The target is a peptidase from Micrococcaceae: MSPGAERRNQRVEQIMWEVVDRLFETWADELQGINFAVRTAPTSASLERATARGETVPLGVATVRQERRNPHRSTRHVVLFRRPIETSAVDEHHLAHIVADVVIELVSEFLNVPPEEIDPIYGTGPHR

Our starting binder is this nanobody: EVQLVESGGGLVQPGGSLRLSCAASGFAISDAFMSWVRQAPGKGLEWIGRIDDSGDIRYNPSLKSLVTISRDNSKNTLYLQMNSLRAEDTATYYCARREITYDGDVLLYSVFVYWGQGTTVTVSS

Predicted starting complex, target first:
């Protein structure tokens, strides 16, 4: 239930859900324990890490969090940063490929599987 | 407390049909993304499909011709109709729920947070 606090349907979120559903067709077992999230902007920590490495603004991050209910458990999080992703896209078709590539890259970090082996759509976008 | 209880499994002959049920409590299935998954003995999980909160259904393409997902919101129950069953469809079948929450303006999208104990289907002569 999502009463009153309803957020606008965001295109990045919709595309992320579609990508995750597609990955489930092949990787359901491996995707257990991975959570997906969308944040409006990068965290200060993410920006600081990118700056320290000489990298551009991050489009997302793969991170591990300790569960509050069970401190001996941790969960893996793939977090997309909406605004940098939207800024990188020139049209809706390009946006869909950027989101897919980012999700696949971050899942690749957790699975230790090359992105190309995770989803054959990886890297096939119109404006690579 | 969220609970999912699968039922309807059993022994069935090749070519037969079976309908599995997943009774939900603690939430309304009409508000959730609900999935069916299965696990054959000694194998990993295989995703069958899901129905979202709008009622849109997506199937694993390899299974689409064999299965139909539906739900009855008045009974808070998810169904999996299986037809033309084969020995390779022998598995334990689970229903599962995704969780979507907000932490401030951050959308958290958790995969397979809640799932049931499973119901076993055996396809054999």
């Amino acid at each position: 239930m999502s009463p009153g606090a309803e957020r606008r349907n965001q295109r990045v979120e919709q595309i992320m859900w579609e990508v995750v559903d597609r990955l489930f067709e092949t990787w359901a077992d491996e995707l257990q324990g991975i959570n997906f999230a969308v944040r409006t902007a990068p965290t200060s920590a993410s920006l600081e890490r990118a700056t320290a490495r000489g990298e551009t603004v991050p489009l997302g991050v793969a991170t591990v969090r300790q569960e509050r209910r069970n401190p001996h458990r941790s969960t893996r999080h793939v977090v997309l940063f909406r605004r940098p992703i939207e800024t990188s896209a020139v049209d809706e078709h390009h946006l869909a490929h950027i989101v897919a590539d980012v999700v696949i890259e971050l899942v690749s970090e957790f699975l230790n599987v090359p992105p190309e082996e995770i989803d054959p759509i990886y890297g096939t976008g119109p404006h690579r | 407390e969220v609970q999912l209880v699968e039922s309807g499994g059993g022994l069935v002959q090749p070519g037969g049909s079976l309908r599995l049920s997943c009774a939900a409590s603690g939430f309304a299935i009409s508000d959730a993304f609900m999935s069916w998954v299965r696990q054959a003995p000694g194998k990993g999980l295989e995703w069958i499909g899901r129905i979202d909160d709008s009622g849109d259904i997506r199937y694993n393409p390899s299974l689409k011709s064999l299965v139909t997902i539906s739900r009855d919101n008045s009974k808070n129950t998810l169904y999996l109709q299986m037809n033309s069953l084969r020995a390779e469809d022998t598995a334990t079948y689970y229903c599962a729920r995704r969780e979507i929450t907000y932490d401030g303006d951050v959308l958290l999208y958790s995969v397979f947070v809640y799932w049931g104990q499973g119901t076993t289907v055996t396809v054999s002569s």

The site combines a helical face, carrying the target's Trp17, Asp21, Phe24 and Glu25, with a strand running from Asn35 to Arg39. The nanobody's CDR3 pairs with that strand, backbone to backbone. Numbering is sequential along each chain, with no antibody scheme applied. Every structure and outcome here is computed, and none is measured. We compare each mutant with the best so far, which I'll call the working design.

We begin in CDR3 with I100F and L108I. Ile100 only grazes the target's Trp17, and Leu108 brushes its Phe36, Ala37 and His77. Honestly, this mutant looks like a predicted improvement, and both mutations stay. Phe100 rests against target Arg8 and Trp17, and Ile108 against Asn35. The larger ring probably reaches the tryptophan more easily, though we can't divide the credit.

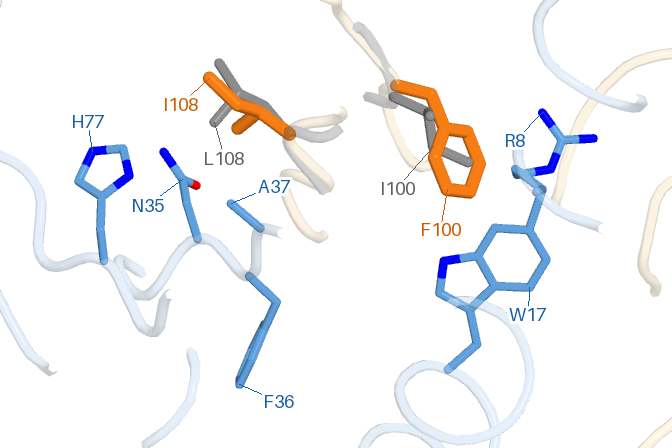
I100F and L108I near target Arg8, Trp17 and Asn35, with old side chains gray, new ones orange and target residues blue. These views use one predicted model apiece and draw its polar contacts as dashes; the text counts only contacts that most of the models share.

Now take R58K, R98A and L107Y. Both arginines meet target Asp21, Arg98 through a salt bridge, while Leu107 touches target Glu13 and pairs with the Val38 backbone. With these in place, predicted binding is far worse. The mutant has no reliable placement. Losing a salt bridge may matter, but three things change at once.

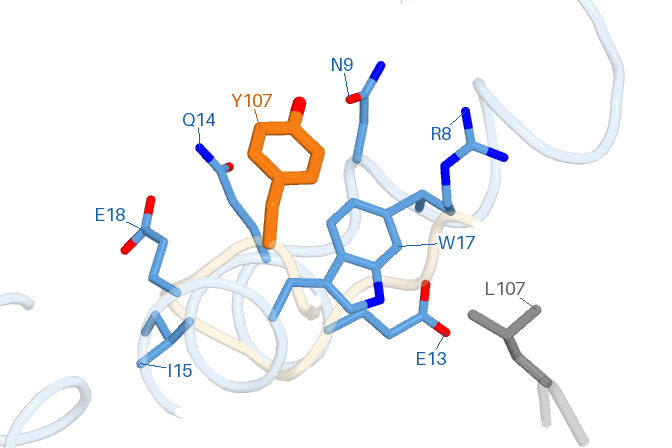
L107Y laid onto the earlier design's pose, near target Arg8, Glu13 and Trp17.

F112I replaces a CDR3 ring that lies against target Phe24. The binder ends up far worse in predicted binding, with no dependable pose. Perhaps, in this design, branched isoleucine cannot reproduce the fit between two aromatic rings.

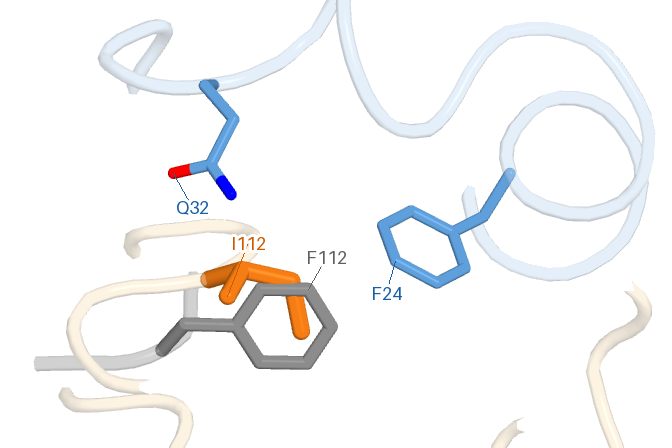
F112I beside target Phe24 and Gln32.

V106T changes a CDR3 valine resting on target Arg39. Predicted engagement improves, so we keep it. Threonine touches the same arginine, and the contacts don't explain the gain. A similar shape bearing a hydroxyl may simply suit that charged neighbour.

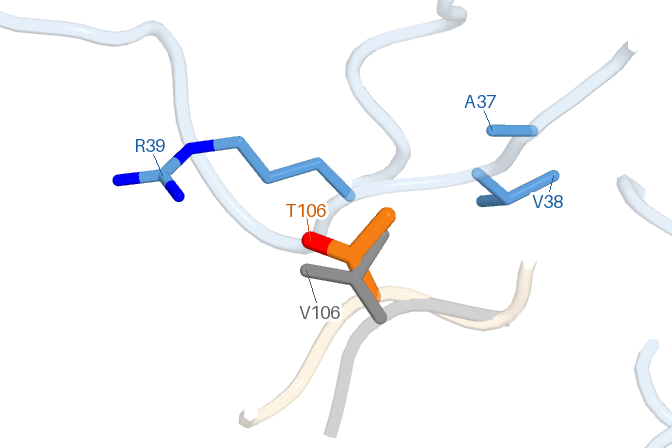
V106T beside target Ala37, Val38 and Arg39.

D103E lengthens a CDR3 acid that just reaches target Arg65. Honestly, the prediction looks like a wash, and Asp103 stays. Glutamate forms a salt bridge with Arg65, but the binder's Phe33 loses target Arg8, which may offset it.

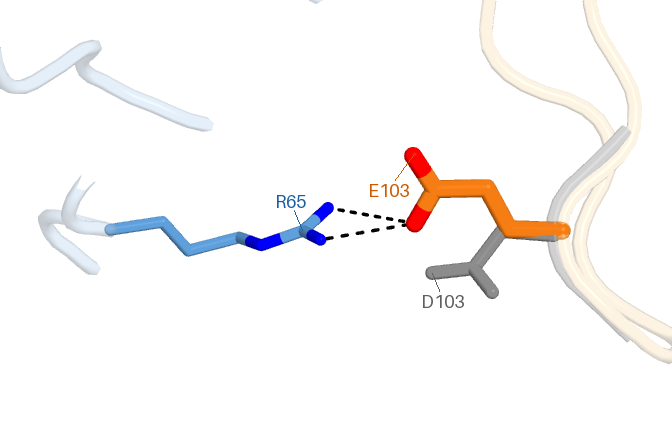
D103E beside target Arg65.

Over in CDR2, D53F replaces an aspartate salt-bridged to target Arg8. With this in place, the binder is expected to bind worse. Phenylalanine finds no lasting partner, and the binder's Phe33, Arg58 and Tyr102 lose target Arg8, Glu25 and Arg7, respectively. The charge pair may have been steadying its surroundings.

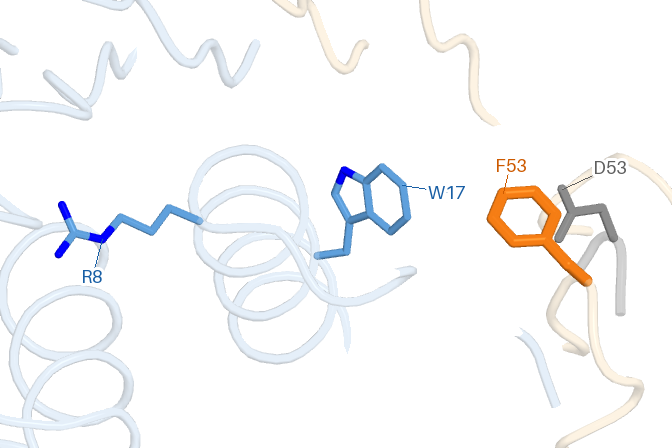
D53F near target Arg8 and Trp17.

Next come R98A, T106V and L107Y. Arg98 bridges to target Asp21, Thr106 touches target Arg39, and Leu107 meets target Arg7 and the Val38 backbone. As for predicted binding, it ends up far worse, and no trustworthy pose emerges. Undoing the helpful threonine probably contributes, but the other mutations' shares are unknown.

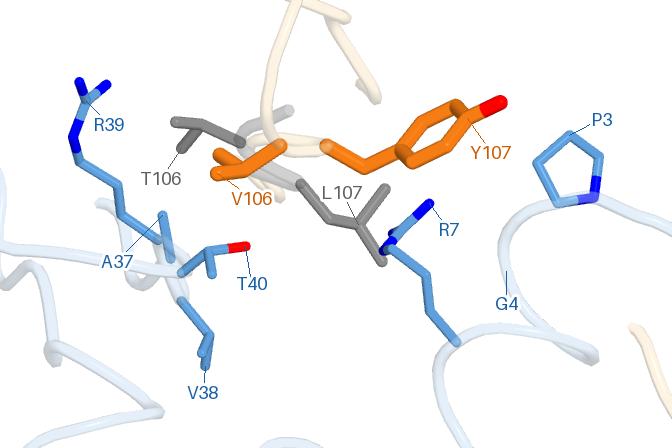
L107Y and T106V near target Arg7, Val38 and Arg39.

Consider Y109R. This CDR3 tyrosine lies against target Met16, Trp17 and Phe36, and shares a backbone hydrogen bond with Phe36. Computed engagement drops sharply. There is no settled pose to inspect, but another positive charge may be hard to accommodate while the binder's Arg50 and Arg98 both pair with nearby target Asp21.

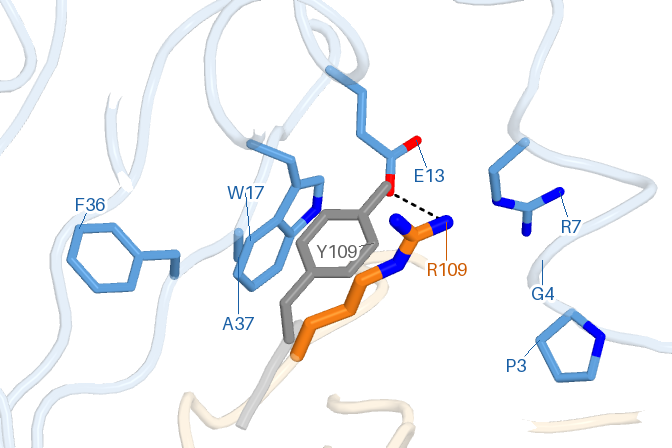
Y109R near target Glu13, Trp17 and Phe36.

V111P alters a CDR3 valine sitting against target Phe24 and Phe36. This one looks like an improvement in the prediction, and it joins the working design. Proline keeps both contacts and adds target Val20, while the binder's Tyr109 gains a hydrogen bond to target Asp21. Some contacts with target Arg8 and Glu25 go, but proline's ring may hold the loop in a useful shape.

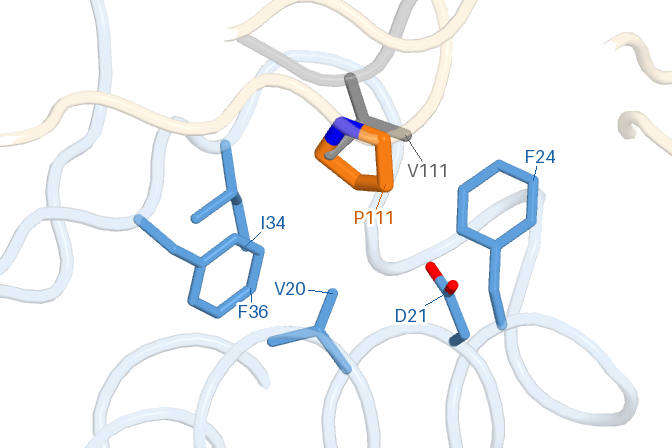
V111P beside target Val20, Phe24 and Phe36.

R58T shortens the CDR2 residue that forms a salt bridge with target Glu25. With threonine in place, the binder is predicted to bind far worse. Its position becomes uncertain, plausibly because threonine has neither the charge nor the reach to hold that glutamate.

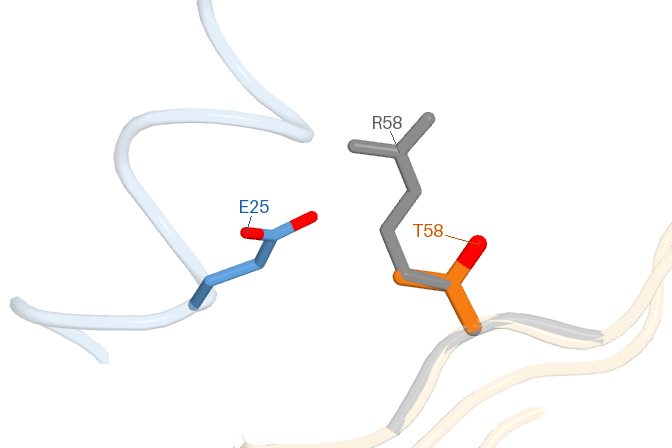
R58T laid onto the earlier design's pose, near target Glu25.

Now combine R58K, F100V and Y109M. Arg58 pairs with target Glu25, Phe100 touches target Trp17, and Tyr109 contacts the target's Met16, Trp17, Val20, Asp21 and Phe36. As for this trio, modelled binding ends up far worse. Lys58 only skims target Glu18, suggesting that charge alone cannot replace arginine. Val100 keeps Trp17, but Met109 lacks the Met16 contact and the hydrogen bond to Asp21. Any of the three could contribute.

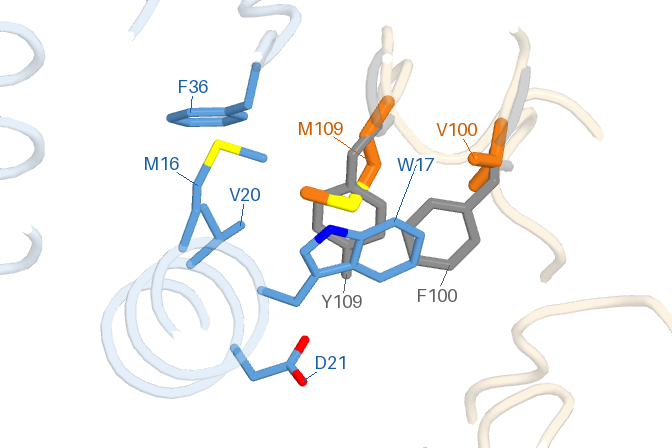
Y109M and F100V near target Met16, Trp17, Asp21 and Phe36.

D52I changes a CDR2 aspartate with no stable target contact. Predicted engagement improves greatly, and we carry it forward. Ile52 settles against target Trp17, and the binder's Phe33 and Asp53 regain target Arg8, although its Ser110 and Pro111 lose some contacts. A hydrocarbon side chain is probably a better neighbour for tryptophan than an acid is.

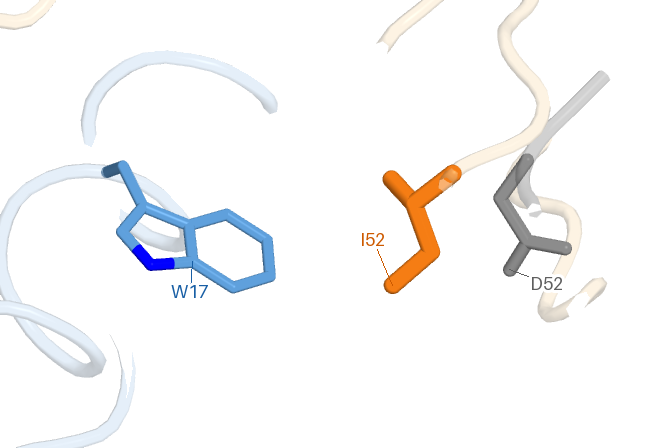
D52I beside target Trp17.

F112N removes a ring that now touches target Phe24 and Gln32, at a position whose backbone also bonds to Gln32. Honestly, it looks like a predicted tie, so Phe112 stays. Asparagine hardly reaches either residue, but the binder's Ser110 recovers target Asn35, and Pro111 recovers target Phe24 and Phe36. That may compensate. Both the substitute and the surrounding design differ from F112I, so either could explain the contrast.

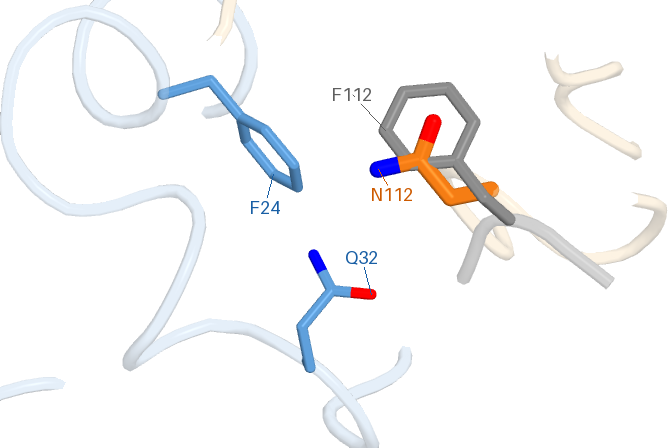
F112N beside target Phe24 and Gln32.

Staying in CDR3, take R98A, Y102L and V113A. Arg98 now leans on target Phe24, Tyr102 touches target Arg7, and Val113 has no regular partner. With these in place, the binder is expected to bind better, and we keep all three. Leu102 covers target Pro3, Gly4 and Arg7, while neither alanine holds a contact. Leucine's broader packing is a plausible cause, though it isn't isolated. We also see that this design can do without Arg98.

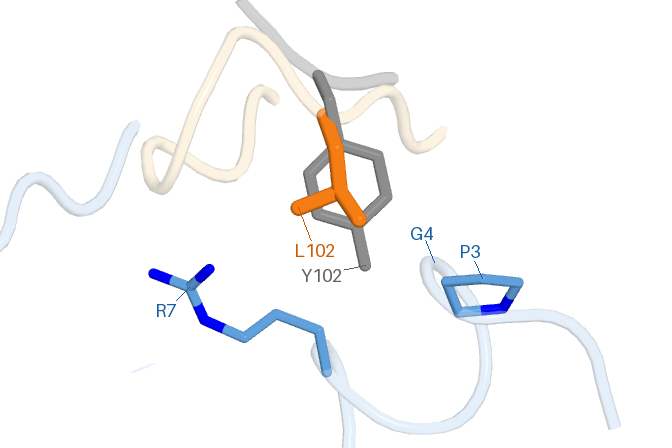
Y102L beside target Pro3, Gly4 and Arg7.

F33W, R58Y and L102Y span all three CDRs. On the target, Phe33 touches Arg8 and Trp17, Arg58 engages Asp21, Arg22 and Glu25, and Leu102 covers Pro3, Gly4 and Arg7. The binder ends up with worse predicted binding. Trp33 keeps the same partners, but Tyr58 holds none and Tyr102 retains only Arg7, so those two look the likelier causes.

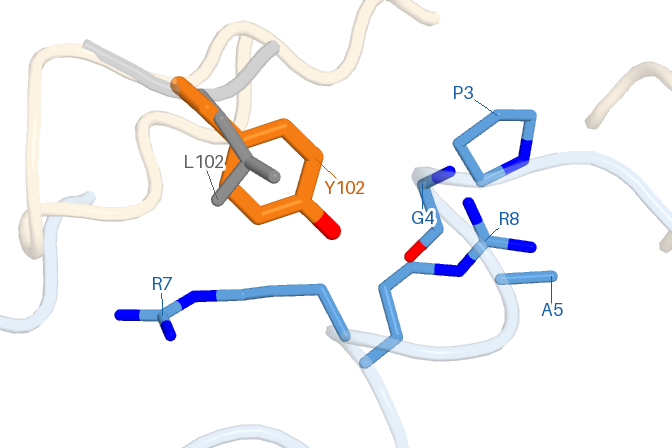
L102Y near target Pro3, Gly4 and Arg7.

We return to Y109R, with the tyrosine now against target Met16, Trp17, Val20 and Phe36. Computed engagement is comparable to the working design's, and Tyr109 stays. Arginine keeps Trp17 and the backbone bond to Phe36, and trades the other packing for a salt bridge with target Asp21. Removing the binder's Arg98 may have made room for this charge, although other positions have also changed since the earlier attempt.

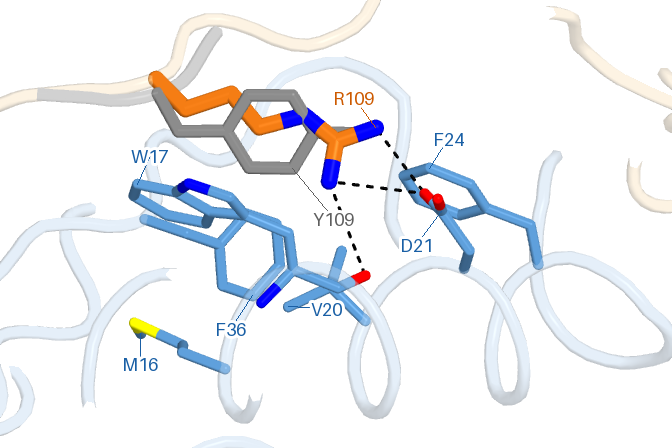
Y109R near target Trp17, Asp21 and Phe36.

Now pair R58Y with L107Y. Arg58 holds target Asp21, Arg22 and Glu25, while Leu107 meets target Arg7, Arg8, Glu13 and the Val38 backbone. Honestly, the prediction looks like a step backward. Tyr107 preserves leucine's partners, whereas Tyr58 again has no lasting contact. That points toward the lost arginine, though it doesn't clear L107Y.

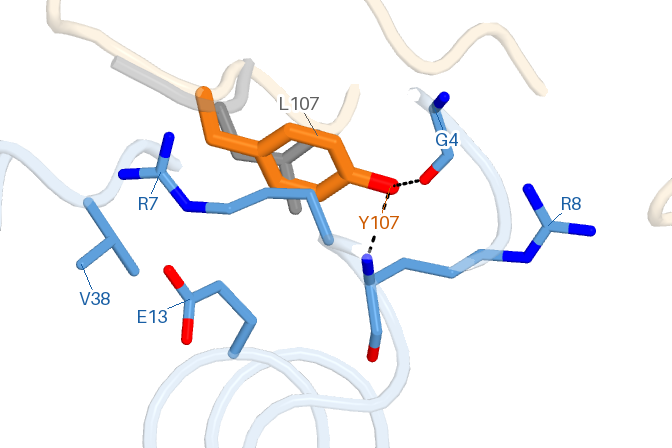
L107Y near target Arg7, Arg8, Glu13 and Val38.

The best design overall carries D52I, R98A, I100F, Y102L, V106T, L108I, V111P and V113A. It is predicted to bind far better than the start, with a confidently modelled interface.

Here is its sequence: EVQLVESGGGLVQPGGSLRLSCAASGFAISDAFMSWVRQAPGKGLEWIGRIIDSGDIRYNPSLKSLVTISRDNSKNTLYLQMNSLRAEDTATYYCARAEFTLDGDTLIYSPFAYWGQGTTVTVSS

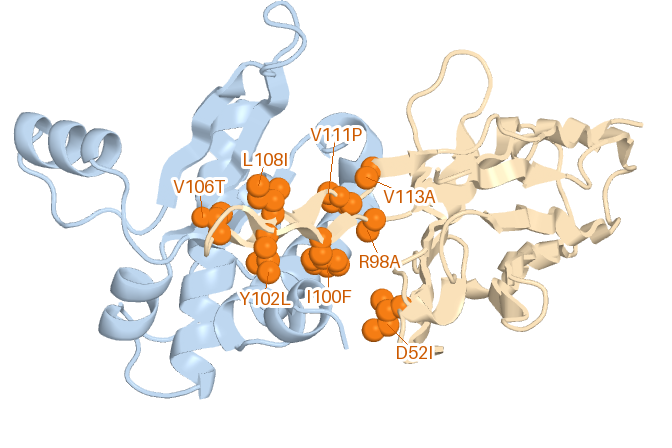
The whole final complex, with the target pale blue, the binder pale orange and side chains that differ from the start as orange spheres.

So what does this target want? The predictions favor hydrophobic company for its Trp17, most clearly from the binder's Ile52, alongside Phe33, Phe100 and Tyr109. Around that patch they favor matched charges: binder Arg58 with target Glu25, binder Arg50 with target Asp21, and binder Asp53 with target Arg8. In CDR3, they favor keeping positions 107 and 109 paired with the target's strand, with a small polar threonine at 106 and proline at 111. Leu102 and Ile108 belong here too, though their support comes from combined mutations.

The predictions argue against replacing the binder's Arg58 or putting phenylalanine at 53, and tyrosine at 107 appears only in mutants that fare worse. Aromatic rings remain the safer choices at 109 and 112, where substitutes at best break even, and where the cost of a mutation may depend on the design around it.